# Designing a minibinder against a WYL domain-containing protein

The target is a WYL domain-containing protein from Alphaproteobacteria, possibly just one domain of it.

Target sequence: MLDSTYDMPPPMLTPDEVEAAALGAQWVAERGAPVLAGAARDPIAKISAAVPERLRALVLEASVGAPPLRDVATDRLDLARTRLWIRHSRKIRISYRDEDARQSERTIWSILIGYAERVRLLAAWCELRGGFWHFRTDRIVAAGFLDDPHGCRANDLRARWRRHMEVERGIRLP

The binder is a 71-residue, three-helix minibinder.

Starting sequence: SLEAIVEAILEAAKEYLRKTVTPKLYKKLEKEVEKGVEKVMKKYAKKPAAYIVRQVMRAIERIINKAFGIQ

This is the structural model for those sequences.
């Protein structure tokens, strides 16, 4: 096959540039809500259009590295037990490493587990911060399931959380 | 190109925010995301493309996380 549209080979995508393209495509696909999902159903394919055909297999293989949508093996939090504690309005003590890698101990009143395509979030009232916060379950280093009830009815706590999100943070909840 | 990748990421972030926050908050966050991306592109101009993309994603995610109250 001698027909090539290369009036130039690319700026050949180096392995680094291939990785960048794959990361960007994955990020777009994960954040592409229904509108973008329709148009960007194949985000790697769109980015691959700028890649010479000889290198497209590399781009497809470089959709790599990202673990499956959830990496359950890295979550140290027992989710079934967490759901039980949510149902029974009991406190959980977590050792949490935030996005700046700072570790802290938090006693929380868990409200619900939210499942995003890439991350799982635990919505809770945090005694340390005195407010509603969302903890990535992959950042929970350790959890102690306390028998102590927090005294707030689960439905009331969830209603307070929903109001906080919609009224104070301006976040639309489904 | 790097610029095309970053633009696609930026547009995806804006569309996500448009669907998940109120119009008033969207207007504020749109500007913050644009500014954050611009700063990353300038600060890391000499870095490899994958590094820059990771920093763009991180900057956008920090803005989203702060708005959503994610620790």
């Amino acid at each position: 096959m001698l027909d090539s549209t290369y009036d130039m080979p690319p700026p050949m995508l180096t392995p680094d540039e291939v990785e960048a393209a794959a990361l960007g495509a994955q990020w777009v696909a994960e954040r592409g809500a229904p509108v973008l999902a329709g148009a960007a159903r194949d985000p790697i394919a769109k980015i691959s259009a700028a890649v010479p055909e000889r290198l497209r297999a590399l781009v497809l293989e470089a959709s790599v590295g990202a673990p499956p949508l959830r990496d359950v093996a890295t979550d140290r939090l027992d989710l079934a037990r967490t759901r039980l504690w949510i149902r029974h309005s009991r406190k959980i003590r977590i050792s949490y490493r935030d996005e700046d890698a700072r570790q802290s101990e938090r006693t929380i009143w868990s409200i619900l587990i939210g499942y995003a395509e890439r991350v799982r979030l635990l919505a809770a009232w945090c005694e340390l911060r005195g407010g509603f916060w969302h903890f990535r379950t992959d950042r929970i280093v350790a959890a102690g399931f306390l028998d102590d009830p927090h005294g707030c009815r689960a439905n009331d706590l969830r209603a307070r959380w929903r109001r906080h999100m919609e009224v104070e943070r301006g976040i639309r909840l489904p | 190109s790097l610029e095309a990748i970053v633009e696609a990421i930026l547009e995806a972030a804006k569309e996500y925010l448009r669907k998940t926050v109120t119009p008033k908050l969207y207007k504020k966050l749109e500007k913050e995301v644009e500014k954050g991306v611009e700063k990353v592109m300038k600060k890391y101009a000499k870095k490899p493309a994958a590094y820059i993309v990771r920093q763009v994603m991180r900057a956008i995610e920090r803005i989203i996380n702060k708005a959503f109250g994610i620790q």

At the outset, binder helices 1 and 3 lie against the target's A20, L23 and W27. The loop after helix 1 meets the target's G170 and R172, and the binder's tail reaches target strands bearing Y96, R106 and W133 to R136. All structures and changes in binding here are computed predictions, and no measurement confirms them. Each round makes replacements in the binder's parent sequence, the best design so far.

## Round 1

Q: How would binding shift with E61→G and F68→L?

A: It is predicted to barely move, so the parent stays. G61, in helix 3, gives up a salt bridge to the target's R31, while binder N65 gains a hydrogen bond there, perhaps compensating. L68 keeps phenylalanine's packing against target I171.

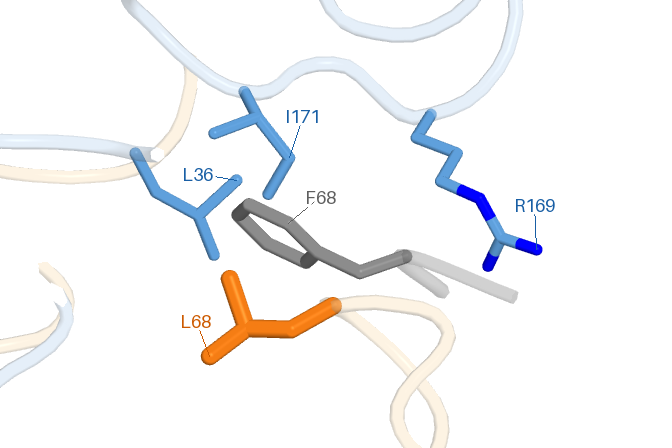
F68→L near the target's L36, R169 and I171, with the old side chain gray, the new one orange and target residues blue. In every panel, a dashed line is a polar contact in that particular model; only those that persist from model to model count as bonds in the text.

## Round 2

Q: Is the Y16→Q, T20→V, F68→L variant better, worse or the same?

A: About the same in predicted binding, and the parent stays. Q16, in helix 1, settles against the target's R31 and E117, where tyrosine only grazed R31. V20 retains its backbone hydrogen bond to target R172, and L68 again covers I171.

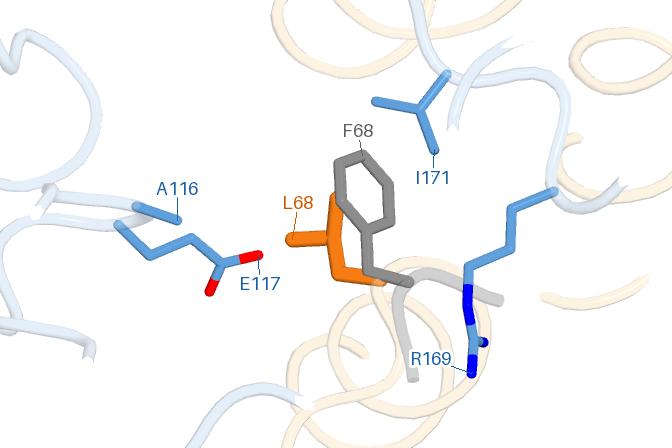
F68→L with the target's A116, E117, R169 and I171.

## Round 3

Q: Where does the R18→A, N65→H variant stand?

A: Level with the parent in the prediction, so neither replacement is kept. Both positions are peripheral, which may explain the tolerance: 18 only brushes the target's R172, and 65 trades a faint touch on E99 for one on E117.

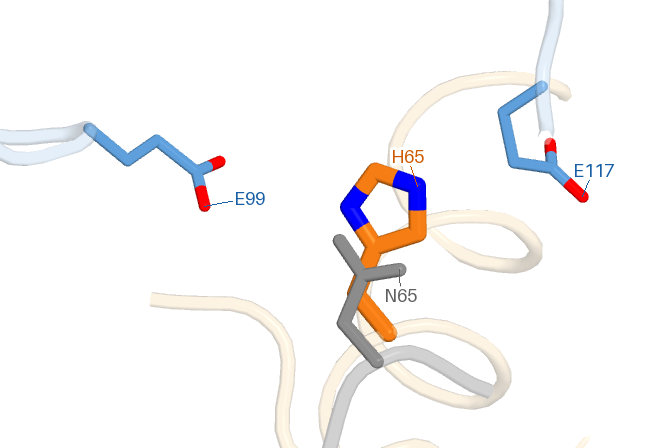
N65→H with the target's E99 and E117.

## Round 4

Q: Do V21→W and M57→Q strengthen or weaken the complex?

A: They are predicted to strengthen it, and both enter the parent sequence. In the loop, valine offered just a backbone hydrogen bond to the target's R172. Tryptophan's broad ring covers G170 and I171 and can donate a hydrogen bond, here to R169's backbone. Q57, in helix 3, exchanges packing on target L23 for a bond to its backbone, and binder F68 gains packing on H134 and M165. Neither replacement can take sole credit.

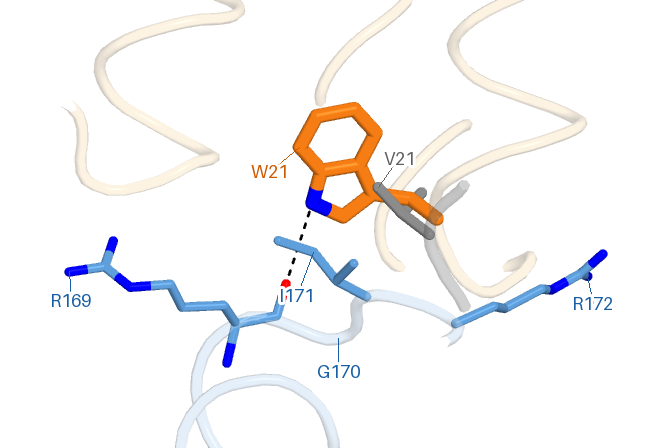
V21→W with the target's R169, G170, I171 and R172.

## Round 5

Q: A13→G with L25→A: keep or toss?

A: Keep; predicted binding improves, making this the parent sequence. G13, in helix 1, withdraws from the target's W27, and position 25, in helix 2, skims R169 and G170 before and after. No new contact explains the gain.

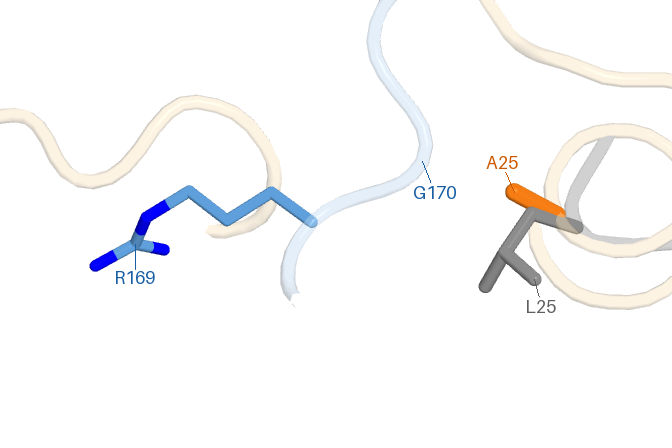
L25→A with the target's R169 and G170.

## Round 6

Q: How does the T20→D, V53→I, I70→L variant stack up?

A: Far behind in predicted binding, so it is dropped. D20 keeps its backbone bond and I53 gains packing on the target's A20, but L70, in the tail, leaves target L121 for H134 while staying on R136. The binder shifts, and its W21 loses hydrogen bonds and the contact with G170. Both loop and tail are disturbed, and the cause cannot be pinned on one replacement.

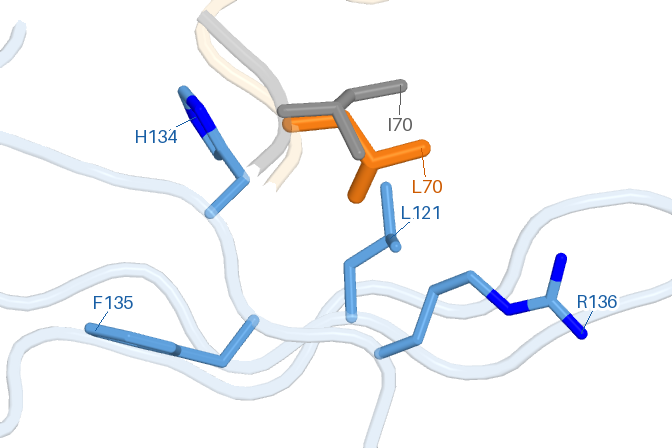
I70→L with the target's L121, H134, F135 and R136.

## Round 7

Q: How would binding shift with A4→D, I5→L and A49→S?

A: It would probably hold steady, and the parent remains. In helix 1, D4 loses alanine's faint contacts, while L5 stays on the target's A20 and swaps A21 for I47. S49 keeps the backbone bond to target D16. These exchanges appear roughly even.

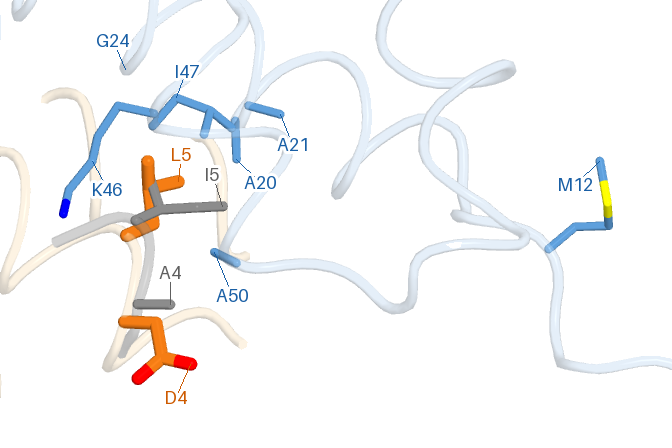
I5→L and A4→D near the target's A20, A21, K46, I47 and A50.

## Round 8

Q: Is the R54→H, F68→Q, Q71→Y variant better, worse or the same?

A: Worse, by prediction, and it is discarded. H54, in helix 3, loses arginine's salt bridge to the target's E19 and its packing on L23. Polar Q68 gives up phenylalanine's packing on H134 and M165. Y71 keeps the tail's hydrogen bonds and adds packing on target R106 and R129, apparently without offsetting those losses. The binder also shifts, loosening helix 1.

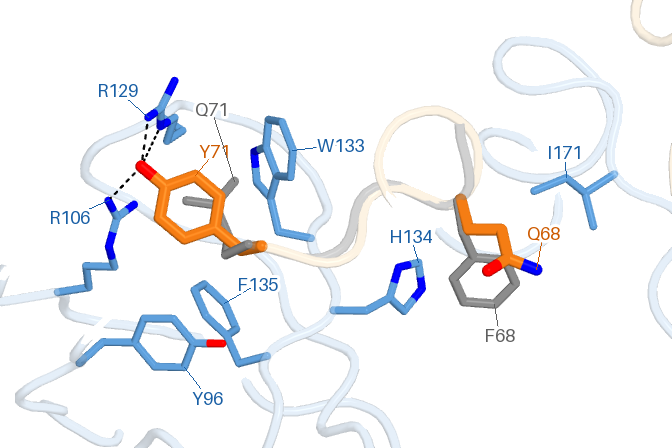
Q71→Y and F68→Q with the target's Y96, R106, R129, W133, H134, F135 and I171.

## Round 9

Q: Where does the I9→M, E15→P variant stand?

A: The model puts it level, leaving the parent in place. M9, hydrophobic like isoleucine, still rests on the target's G24 and W27. Position 15 has no lasting target contact either way. Proline often disrupts helices, but no net cost shows here.

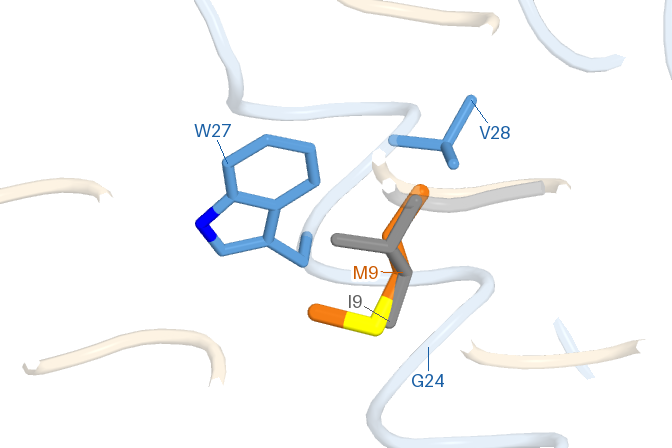
I9→M with the target's G24, W27 and V28.

## Round 10

Q: Do A4→L and G13→D strengthen or weaken the complex?

A: Neither, according to the prediction, so they are not carried forward. L4 remains peripheral. Unlike glycine, D13 forms a hydrogen bond with the target's W27 and a salt bridge with R31. Binder E61 loses those same interactions, so the gain may simply cancel.

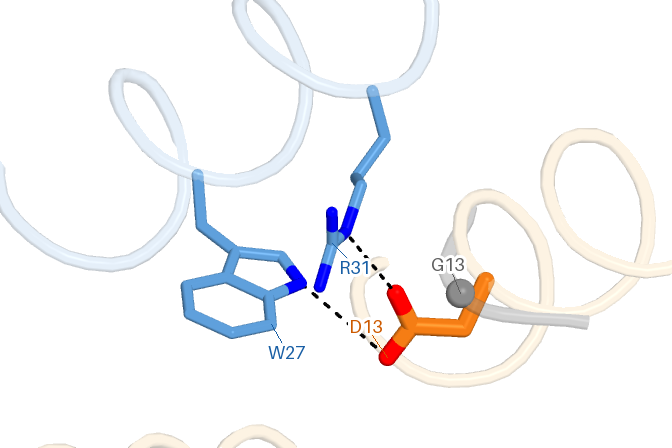
G13→D with the target's W27 and R31.

## Round 11

Q: T20→R, T22→H and Q71→E: keep or toss?

A: Keep; binding is predicted to improve, and this becomes the parent sequence. At the tail's tip, negatively charged E71 turns glutamine's hydrogen bonds with the target's R106 and R129 into salt bridges. In the loop, H22 adds a hydrogen bond to target E166 and packing on R172, while R20 retains the backbone bond. Tail and loop could both contribute. The binder shifts, and helix 1 loses contact with the target's A20, A21 and G24, suggesting that this patch is dispensable.

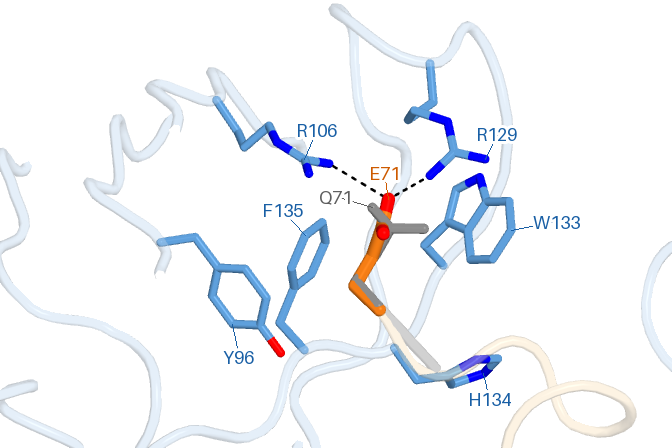
Q71→E with the target's Y96, R106, R129, W133, H134 and F135.

## Round 12

Q: How does the R20→L, G69→D variant stack up?

A: It is predicted to fall far behind and is set aside. L20 keeps the backbone bond, but binder H22 loses its bond to the target's E166. D69 adds packing on target W133, a hydrogen bond to H164 and a salt bridge to R169. More contacts need not help: glycine may allow a close fit or backbone bend that a side chain strains.

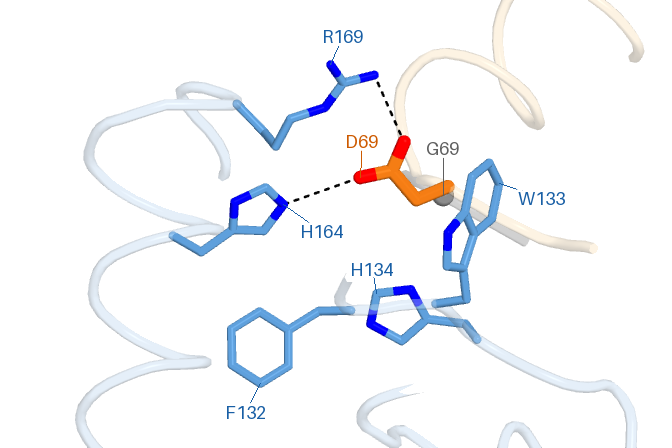
G69→D with the target's F132, W133, H134, H164 and R169.

## Round 13

Q: How would binding shift with F68→Q and E71→Q?

A: It would likely weaken, so the parent stands. Q68 again loses packing on the target's H134 and M165, and neutral Q71 reduces the salt bridges with R106 and R129 to hydrogen bonds. Either loss could account for the decline.

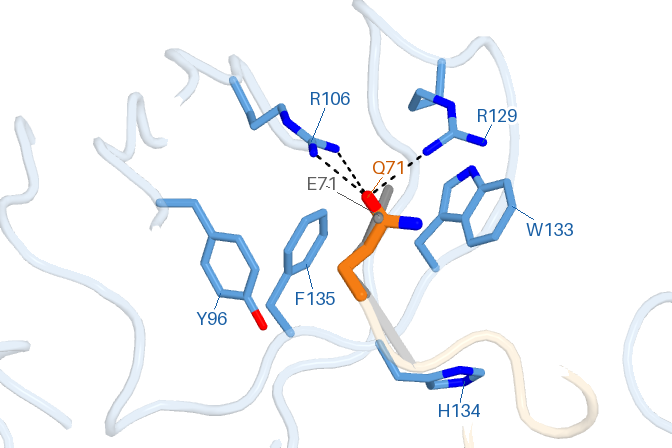
E71→Q with the target's Y96, R106, R129, W133, H134 and F135.

## Round 14

Q: Is the K66→L, I70→P variant better, worse or the same?

A: Far worse in the prediction, and it is dropped. The model cannot place this variant reliably, so its contacts are unknown. K66 only grazed the target's R169, whereas I70 nestled against L121 and R136. Proline's rigid ring could distort the tail, though this remains an inference.

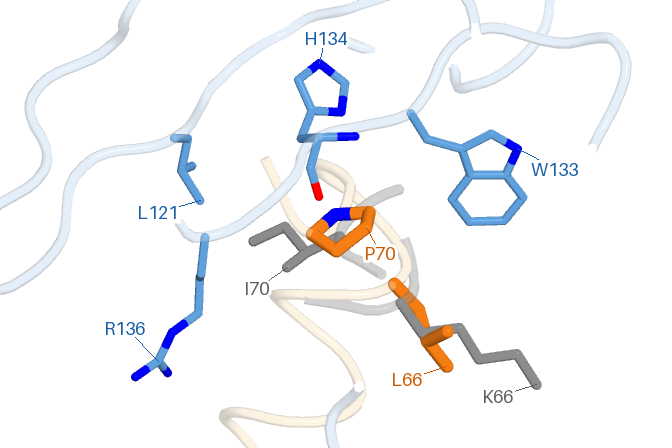
I70→P and K66→L laid onto the parent's pose, with the target's L121, W133, H134 and R136.

## Round 15

Q: Where does the F68→Y, G69→Q, E71→L variant stand?

A: Far behind the parent in computed binding, so it is discarded. Y68 loses packing on the target's H134, and nonpolar L71 cannot form the salt bridges to R106 and R129. Q69 adds contacts with target F132, W133, H164 and R169, but the binder shifts. As in round 12, a side chain at 69 accompanies a large decline, without being tested alone.

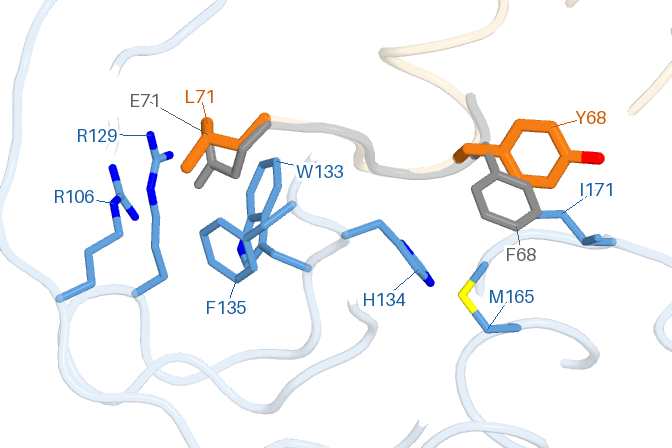
E71→L and F68→Y with the target's R106, R129, W133, H134, F135, M165 and I171.

## Round 16

Q: Do R20→Y and A67→D strengthen or weaken the complex?

A: They are expected to weaken it, and the parent stays. Y20 keeps the backbone bond to the target's R172, D67 gains one to R169, and helix 1 regains some packing. However, binder W21 loses its bond to R169 and its packing on G170, and H22 loses E166. The loop's grip seems to matter more than those gains.

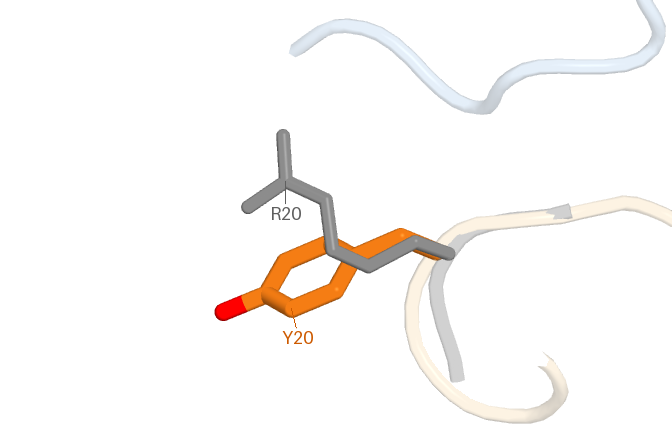
R20→Y, with the old binder laid onto the new pose and no target residue close enough to draw.

## The resulting design

The best design comes from round 11 and carries A13→G, T20→R, V21→W, T22→H, L25→A, M57→Q and Q71→E. It is predicted to bind far better than the start, with a confidently modelled interface.

Final sequence: SLEAIVEAILEAGKEYLRKRWHPKAYKKLEKEVEKGVEKVMKKYAKKPAAYIVRQVQRAIERIINKAFGIE

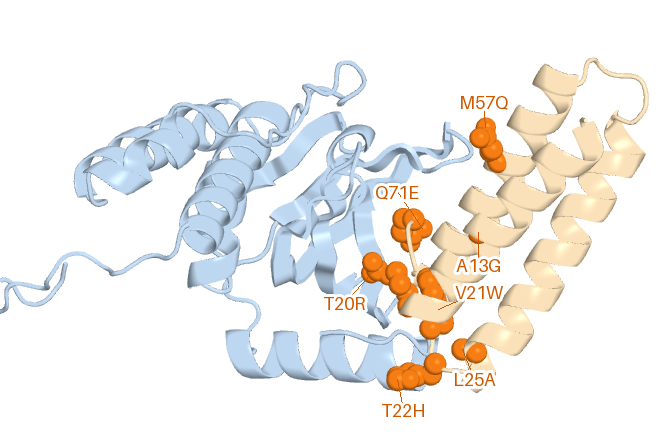
The whole final complex, with the target pale blue, the binder pale orange and side chains that differ from the start as orange spheres.

## What this target wants

The predictions favor an interface carried by binder positions 20 to 22 and 68 to 71, supported by R62 pairing with the target's E99. Because replacements came in groups, individual preferences are inferred.

In the loop, they favor tryptophan at 21 over the target's G170 and I171, and histidine at 22 reaching E166. Position 20 bonds through its backbone in every variant, so its side-chain preference is unclear, though the best design has arginine.

At the binder's end, they favor a hydrophobic residue at 68: phenylalanine covers the target's H134, M165 and I171, and leucine is tolerated in the starting design. Glycine suits 69, against H134's backbone. Isoleucine suits 70, between L121 and R136, and glutamate suits 71, facing R106 and R129.

They argue against glutamine at 68, a side chain at 69, leucine or proline at 70, removing the charge at 71, and changes that loosen the loop. Extra contacts around the target's W27 and R31 bring little predicted benefit.